# Side-chain swaps in a minibinder against a bacterial MPN domain-containing protein

The target was a bacterial MPN domain-containing protein.

Target sequence: MLKLEIPGYIFEDMLEQARAEAPIECCGILAGRNGRAEKLYKMANAEHRRDHFMMEPEQQFEAVRDIRSSSLDMLAIYHSHPETPARPSAEDIRLALTPNVVYVILSLQPNNGPAVKGFQIDDGTVTSVSVRIVEDQQ

Starting binder: MKERTMEKILEDLTTYMWVLIQFMKEFEEMFERNKKDKNFDPEKFVKVFEKMKREFYEEFKEEIEEAIRRERRRR

This is the structural model for those sequences.
Amino acid sequence: MLKLEIPGYIFEDMLEQARAEAPIECCGILAGRNGRAEKLYKMANAEHRRDHFMMEPEQQFEAVRDIRSSSLDMLAIYHSHPETPARPSAEDIRLALTPNVVYVILSLQPNNGPAVKGFQIDDGTVTSVSVRIVEDQQ
Amino acid sequence: MKERTMEKILEDLTTYMWVLIQFMKEFEEMFERNKKDKNFDPEKFVKVFEKMKREFYEEFKEEIEEAIRRERRRR
């Protein structure tokens, strides 16, 4: 089953991105090996909306090519919820078509600290996936 | 870094084709939300999609052909 470990420095970069782009959803890709993220690909949100995201297509494809040339695997596709809980929306579920990746949602919901949750989404069925923030590896 | 096996090449290809399919569905839904907005211009997404599809296919085709040649030499 899928699991995901995110080094602390990568998680801090994701938070920085999410905070900088709020209230617009941010997005991107995590790549690595054996379920541990090694590289973060930040993407511009091509739609610029607070309740929807779409990864900028040129950036997405350059990330896909770089993941391959770096001999990594795509581990997760992530986006932020600047004002709502870390739960996939109906749209998130409909659009989760890439198999064998963790769908990660990072919430900046006010009055709560940031929350990160992971999901496996297979043909509309949502299952929680363990996401752990781990000590840095360089 | 290293030459990939045919199995890995095909796994990568499958993953990346699904990424493209997900992009197409994302674009369709964005288009439906925005088609009545006179400031919305979807043409840039279509152009990028067509370019990526062509370049992506050529890259994998070349690598598959090379992997076949390597397998023949290892007999």
């Amino acid at each position: 089953m899928l699991k995901l470990e995110i080094p602390g420095y990568i998680f801090e970069d994701m938070l920085e991105q999410a905070r900088a782009e709020a209230p617009i959803e941010c997005c991107g890709i995590l790549a690595g090996r054996n379920g541990r993220a090694e590289k973060l690909y930040k993407m511009a949100n091509a739609e610029h909306r607070r309740d929807h995201f779409m990864m900028e297509p040129e950036q997405q494809f350059e990330a896909v090519r770089d993941i391959r040339s770096s001999s990594l695997d795509m581990l997760a596709i992530y986006h932020s919820h600047p004002e709502t809980p870390a739960r996939p929306s109906a749209e998130d579920i409909r659009l989760a078509l890439t198999p064998n990746v963790v769908y990660v949602i990072l919430s900046l919901q006010p009055n709560n600290g940031p929350a990160v949750k992971g999901f496996q989404i297979d043909d509309g069925t949502v299952t929680s996936v363990s996401v752990r923030i781990v000590e840095d590896q360089q | 870094m290293k030459e990939r096996t045919m199995e890995k090449i095909l796994e990568d290809l499958t993953t990346y084709m699904w990424v493209l399919i997900q992009f197409m569905k994302e674009f369709e839904e964005m288009f439906e939300r925005n088609k009545k907005d006179k400031n919305f211009d979807p043409e840039k997404f279509v152009k990028v999609f067509e370019k990526m599809k062509r370049e992506f296919y050529e890259e994998f085709k070349e690598e598959i052909e090379e992997a076949i040649r390597r397998e023949r030499r290892r007999r």

All structures and outcomes here were computed, and none was measured.

1. K25→G + E59→P + E63→I came out far behind the starting design, the first reference, in the prediction. Binder K25 had rested against target L95 and L97, while E59 had formed salt bridges with target R65 and R68, and E63 with R68. The candidate could not be placed reliably. Lost charge pairs and the helix-weakening tendencies of glycine and proline were both plausible causes.

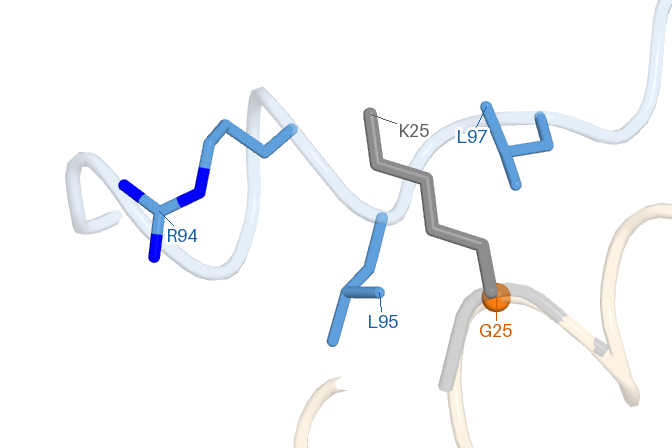
K25→G beside target R94, L95 and L97, with the old side chain gray, the new one orange and target residues blue. Dashes in these pictures mark polar contacts in a single prediction; the text follows the consensus of the predictions, so the two can differ.

2. E29→M + V48→A + E63→L gave a large predicted loss. In the reference, binder E29 and E63 paired with target R94 and R68 respectively, and V48 touched target P57 and E58. No dependable pose emerged, so the effect of removing two acids could not be separated from that of shrinking the valine.

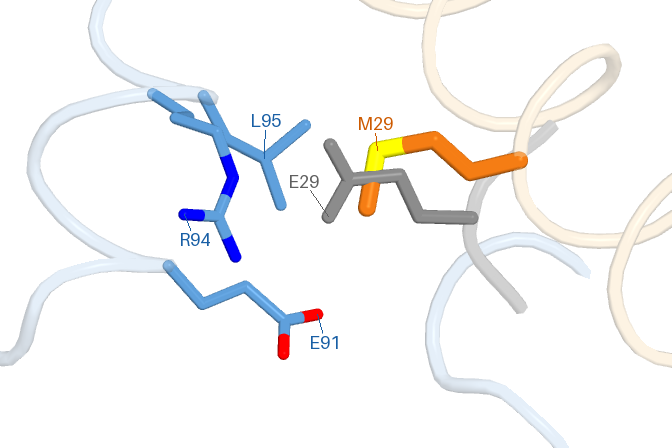
E29→M near target E91, R94 and L95.

3. With D12→Q, computed binding went down sharply. D12, in the binder's first helix, had lain against target R68 and formed a salt bridge with it. Glutamine can hydrogen-bond but carries no charge. This swap alone left the binding position uncertain, suggesting that the aspartate was valuable despite the like charge of target D73 nearby.

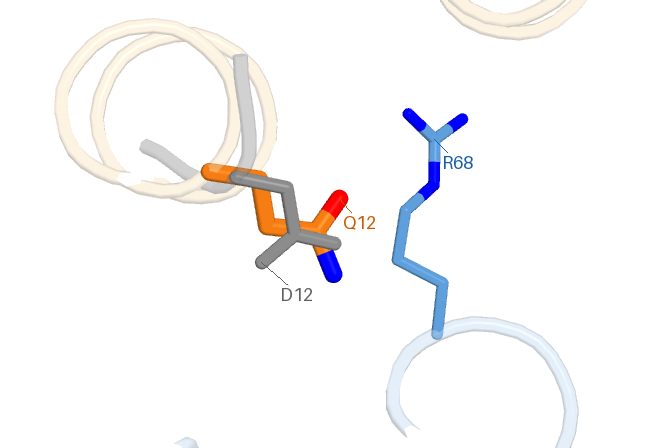
D12→Q beside target R68.

4. F27→L + F56→Y + E63→K was predicted to impair binding. Binder F27 had touched target M54, F56 had touched target F61, and E63 had paired with target R68. A lysine might repel that arginine, but the modelled placement was too uncertain to say which swap mattered.

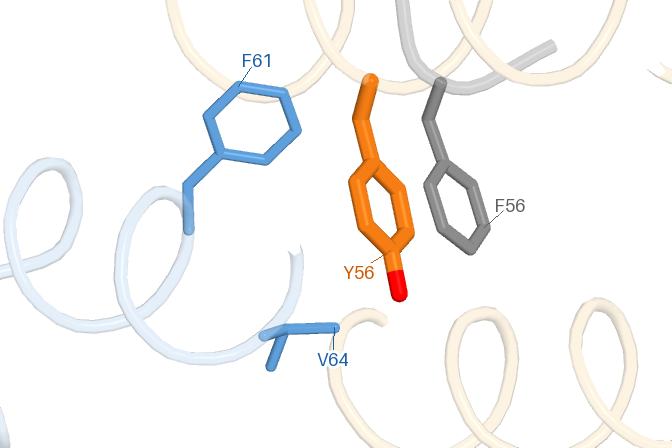
F56→Y with target F61 and V64.

5. D12→A + F23→G + E26→R fell far behind in the prediction. The swaps removed the D12 salt bridge to target R68, took a ring away from target M54 and P57, and reversed a charge beside target M54 and L95. Any of these could have contributed, and no trustworthy pose remained.

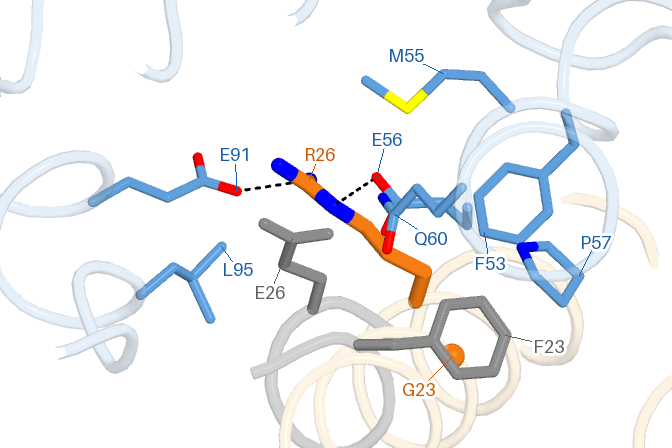
E26→R and F23→G among target residues including P57, Q60, E91 and L95.

6. M30→F produced a predicted loss. Like the methionine, the new ring on the first helix met target E47 and M54. Elsewhere, binder R4 lost its packing and backbone hydrogen bond with target R68, and binder F45 lost touch with target A46. The rigid ring may have shifted the binder where a flexible chain had fitted.

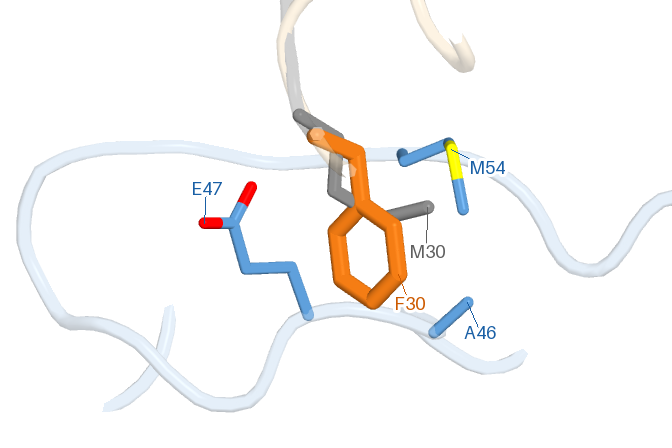
M30→F next to target A46, E47 and M54.

7. E29→D left computed binding about unchanged and was not kept. The shorter acid retained the salt bridge to target R94 and stayed near target E91, but no longer touched target L95. Binder W18 gained contact with target L97, while binder K25 came near the like charge of R94. Either acid length appeared tolerable here.

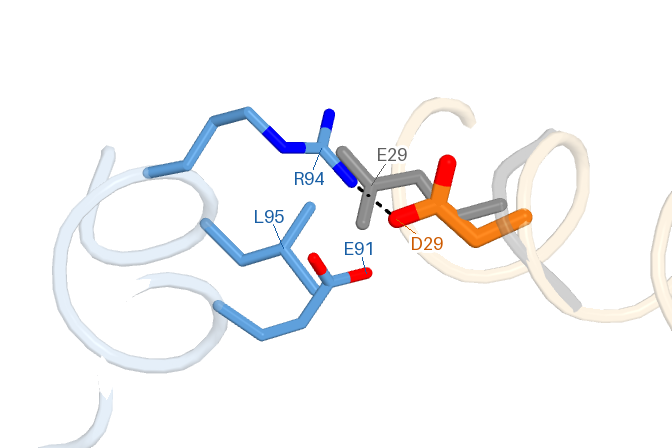
E29→D with target E91, R94 and L95.

8. D12→W was predicted to impair binding severely. A bulky neutral ring replaced the small acid that had paired with target R68, and the binder had no well-defined position. As with glutamine, the result suggested that a larger side chain could not make up for the missing aspartate.

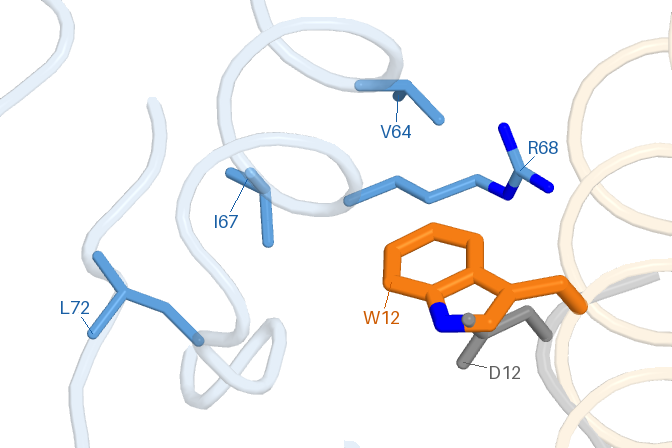
D12→W near target V64, I67, R68 and L72.

9. Computed binding went down with Q22→W + F23→L + M52→L. Binder Q22 had hydrogen-bonded to the target backbone at L95, L97 and T98, and to the T98 and Y103 side chains. Tryptophan reached target M54, M55 and Q60 but kept only the L95 hydrogen bond. Both new leucines touched target P57, while target R68 lost its salt bridge to binder D12 and its hydrogen bond to binder R4. Added packing probably failed to repay the lost polar bonds, though no swap was isolated.

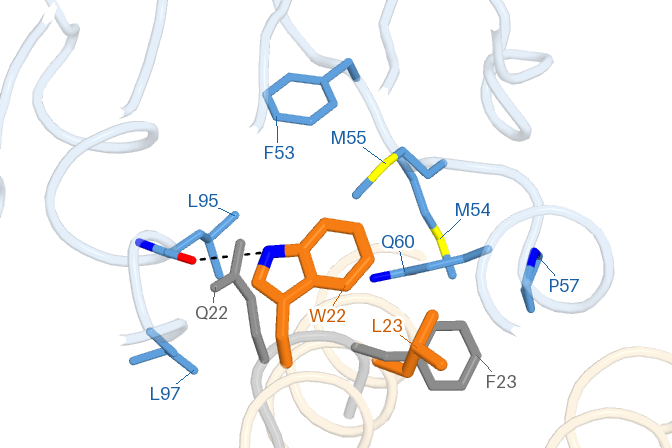
Q22→W and F23→L with target residues including M54, P57, Q60, L95 and L97.

10. T15→L + Y16→W + W18→Y came out ahead in the prediction and became the reference. Binder T15 had made no steady contact, whereas leucine reached target M74, which binder V19 ceased to touch. W16 kept the tyrosine's contact with target V64 but not R68, and Y18 stayed against target P99. A better hydrophobic fit along the first helix was a possible reason, with credit going to the three swaps together.

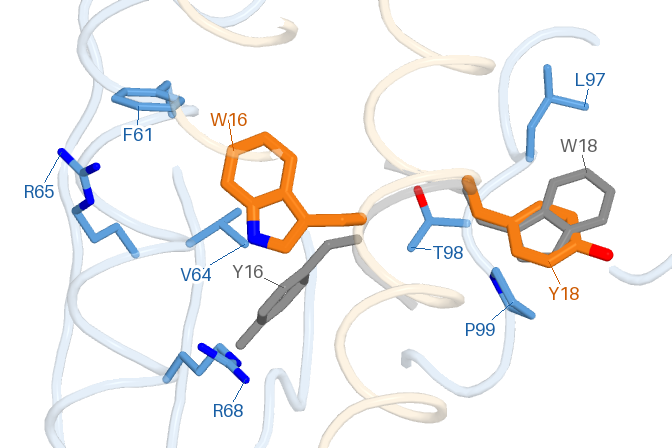
Y16→W and W18→Y with target residues including F61, V64, R68 and P99.

11. E59→Q brought a predicted loss against the new reference. The glutamate, on the second helix, had formed a salt bridge with target R65, but glutamine only grazed R65 and R68. Binder L15 also lost contact with target M74. Since the two side chains are similar in size, charge was the likely difference.

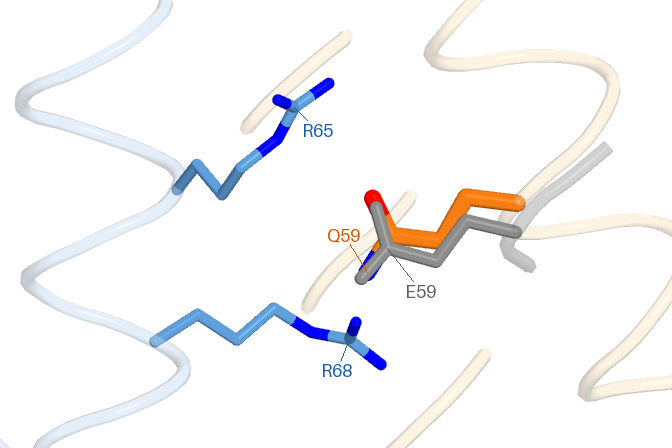
E59→Q beside target R65 and R68.

12. For D12→F + E29→D + E55→R, computed binding dropped steeply. Binder D12 and E55 had paired with target R68 and R65 respectively, and the candidate lacked a reliable pose. E29→D had made little difference on the starting design, so suspicion fell on the other two swaps, which removed acids facing arginines.

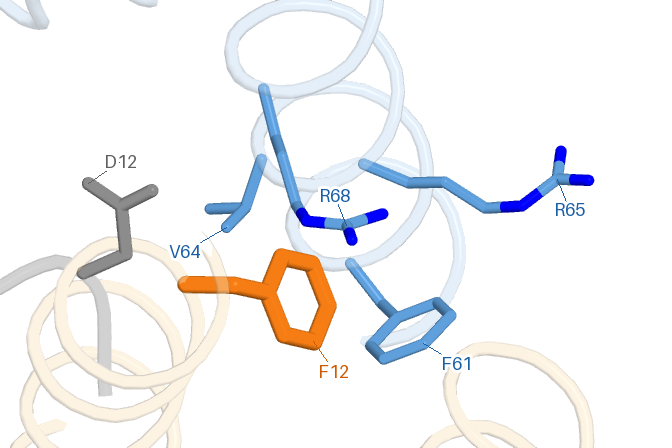
D12→F near target F61, V64, R65 and R68.

13. R33→E + K51→D + E63→D came out far behind in the prediction. Binder R33 had bridged target E47 and E91 and leaned on target H52, so a glutamate there would probably be repelled by both acids. Binder K51 had only brushed target E58, and E63 had paired with target R68. With the new placement unresolved, each swap's share was unknown.

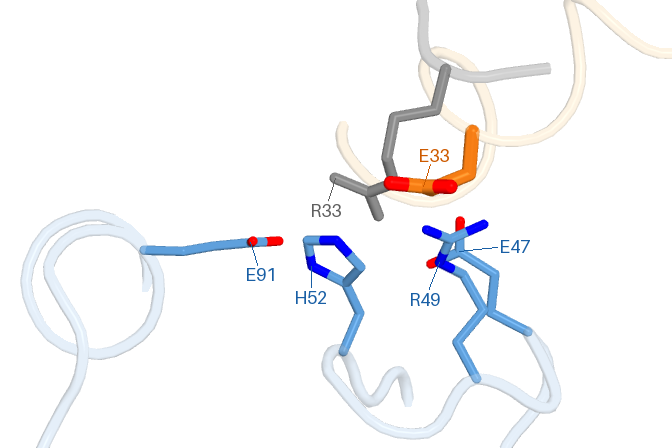
R33→E laid onto the earlier design's pose, with target E47, R49, H52 and E91.

14. D12→H + F23→L + R33→E led to a large predicted loss. The candidate gave up the acid facing target R68, the ring on target M54 and P57, and the base between target E47 and E91. Disturbing several points along the first helix at once may explain why no convincing pose was found.

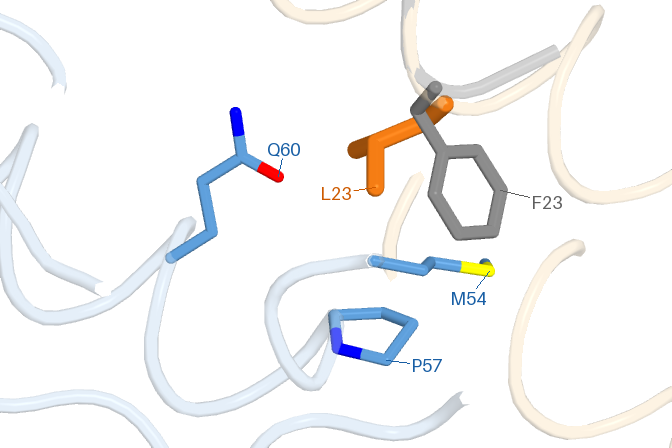
F23→L beside target M54, P57 and Q60.

15. D12→G sent computed binding far down. Glycine made no lasting target contact, and target R68 lost both the D12 salt bridge and its contacts with binder R4. Binder W16 gained contacts with target I67, R68 and M74, apparently without compensating. Glycine may also have loosened the helix.

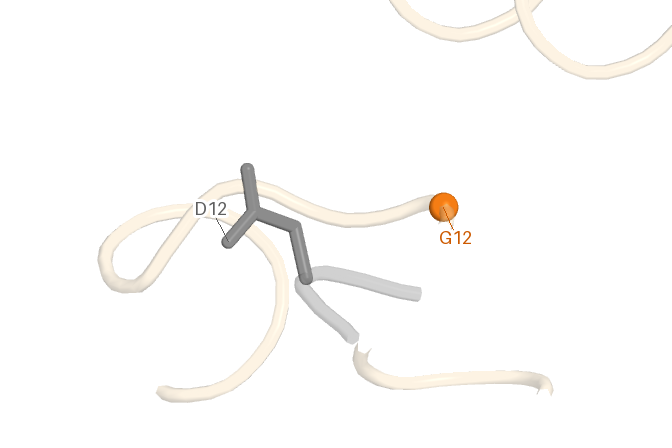
D12→G with the old binder laid onto the new pose and no target residue close enough to be drawn.

16. F27→S was predicted to impair binding. Neither side chain did more than skim target M54, yet binder Q22 lost its hydrogen bonds to target Y103 and the L97 backbone. The phenylalanine may have acted indirectly, supporting the helix that presents Q22.

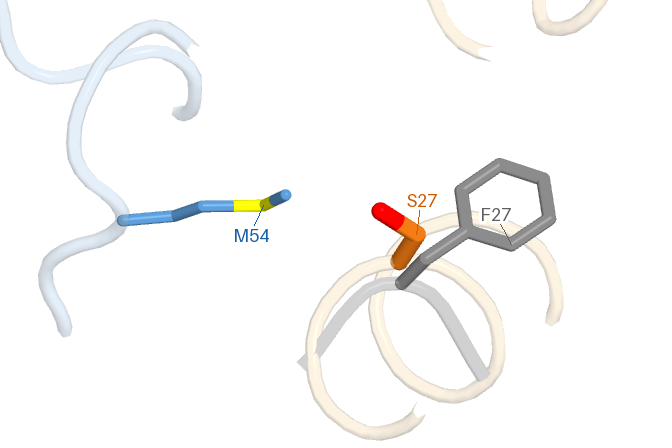
F27→S near target M54.

17. D12→E came out behind in the prediction. Glutamate kept both the packing and the salt bridge with target R68, so the contacts did not explain the loss. Aspartate's shorter reach may simply have suited the spacing better.

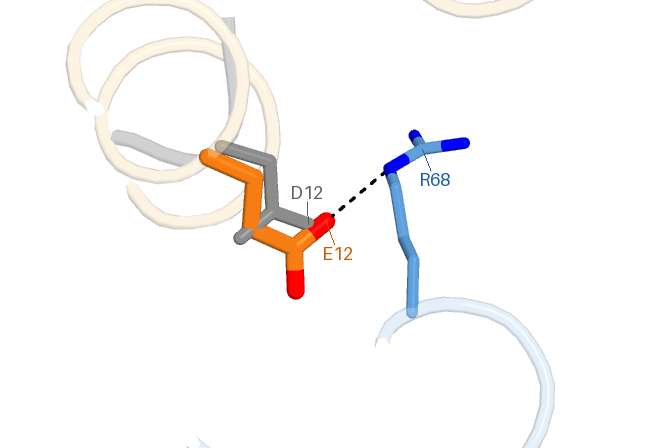
D12→E next to target R68.

18. M52→Y gave a large predicted gain and was carried into the reference. Methionine, on the second helix, had touched only target F61. Tyrosine lay against target E58, F61 and E62 and hydrogen-bonded to E62, although binder V19 lost contact with target Q60. A ring tipped with a hydroxyl seemed well matched to an aromatic patch edged by acids.

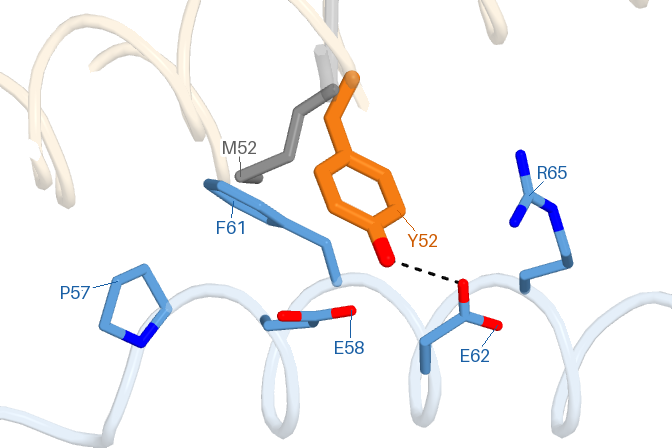
M52→Y with target P57, E58, F61, E62 and R65.

19. With D12→Q + K38→E + E55→L, computed binding went down. The salt bridges from binder D12 to target R68 and from E55 to target R65 gave way to glancing contacts, while binder loop position 38 had no steady contact in either form. Binder K51 gained a salt bridge to target E58, and binder Y52 and F56 gained packing against target R65 and F61 respectively. These apparently did not offset the lost pairs.

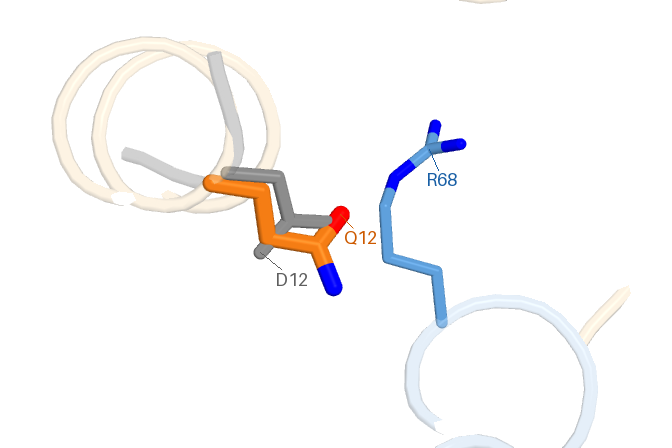
D12→Q shown with target R68.

The best design was candidate 18, which carried T15→L + Y16→W + W18→Y + M52→Y. It came out far ahead of the start in the prediction, with a confidently modelled interface.

Final binder: MKERTMEKILEDLTLWMYVLIQFMKEFEEMFERNKKDKNFDPEKFVKVFEKYKREFYEEFKEEIEEAIRRERRRR

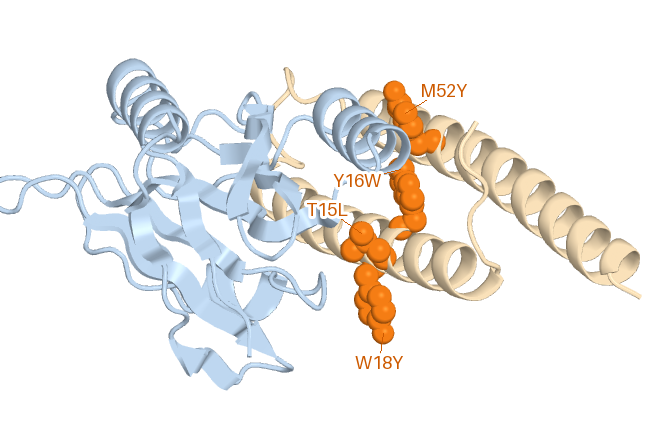
The whole final complex, with the target pale blue, the binder pale orange and side chains that differ from the start as orange spheres.

The predictions favored a hydrophobic center flanked by matched charges. In the final model, binder W16, V19, L20, F23, V48 and Y52 gathered around target F61, while binder F23, M30 and F45 covered target M54. Tyrosine at 52, combining packing with a hydrogen bond to target E62, was the only swap to give a predicted gain alone. L15, W16 and Y18 were favored as a set, although L15 had no steady target contact in the final model.

Around that center, the predictions favored acids facing target R65 and R68. Binder position 12 did best as aspartate, with even glutamate falling behind, and position 59 did better as glutamate than glutamine. Position 29 accepted either acid opposite target R94. Support for binder E55 and E63, for R33 between target E47 and E91, and for the hydrogen-bonding Q22 came only from contacts and combined swaps. The changes to avoid, by these predictions, were neutralizing or reversing the paired charges, putting a rigid phenylalanine at binder position 30, and trading F27 for a small polar residue, even though it scarcely met the target.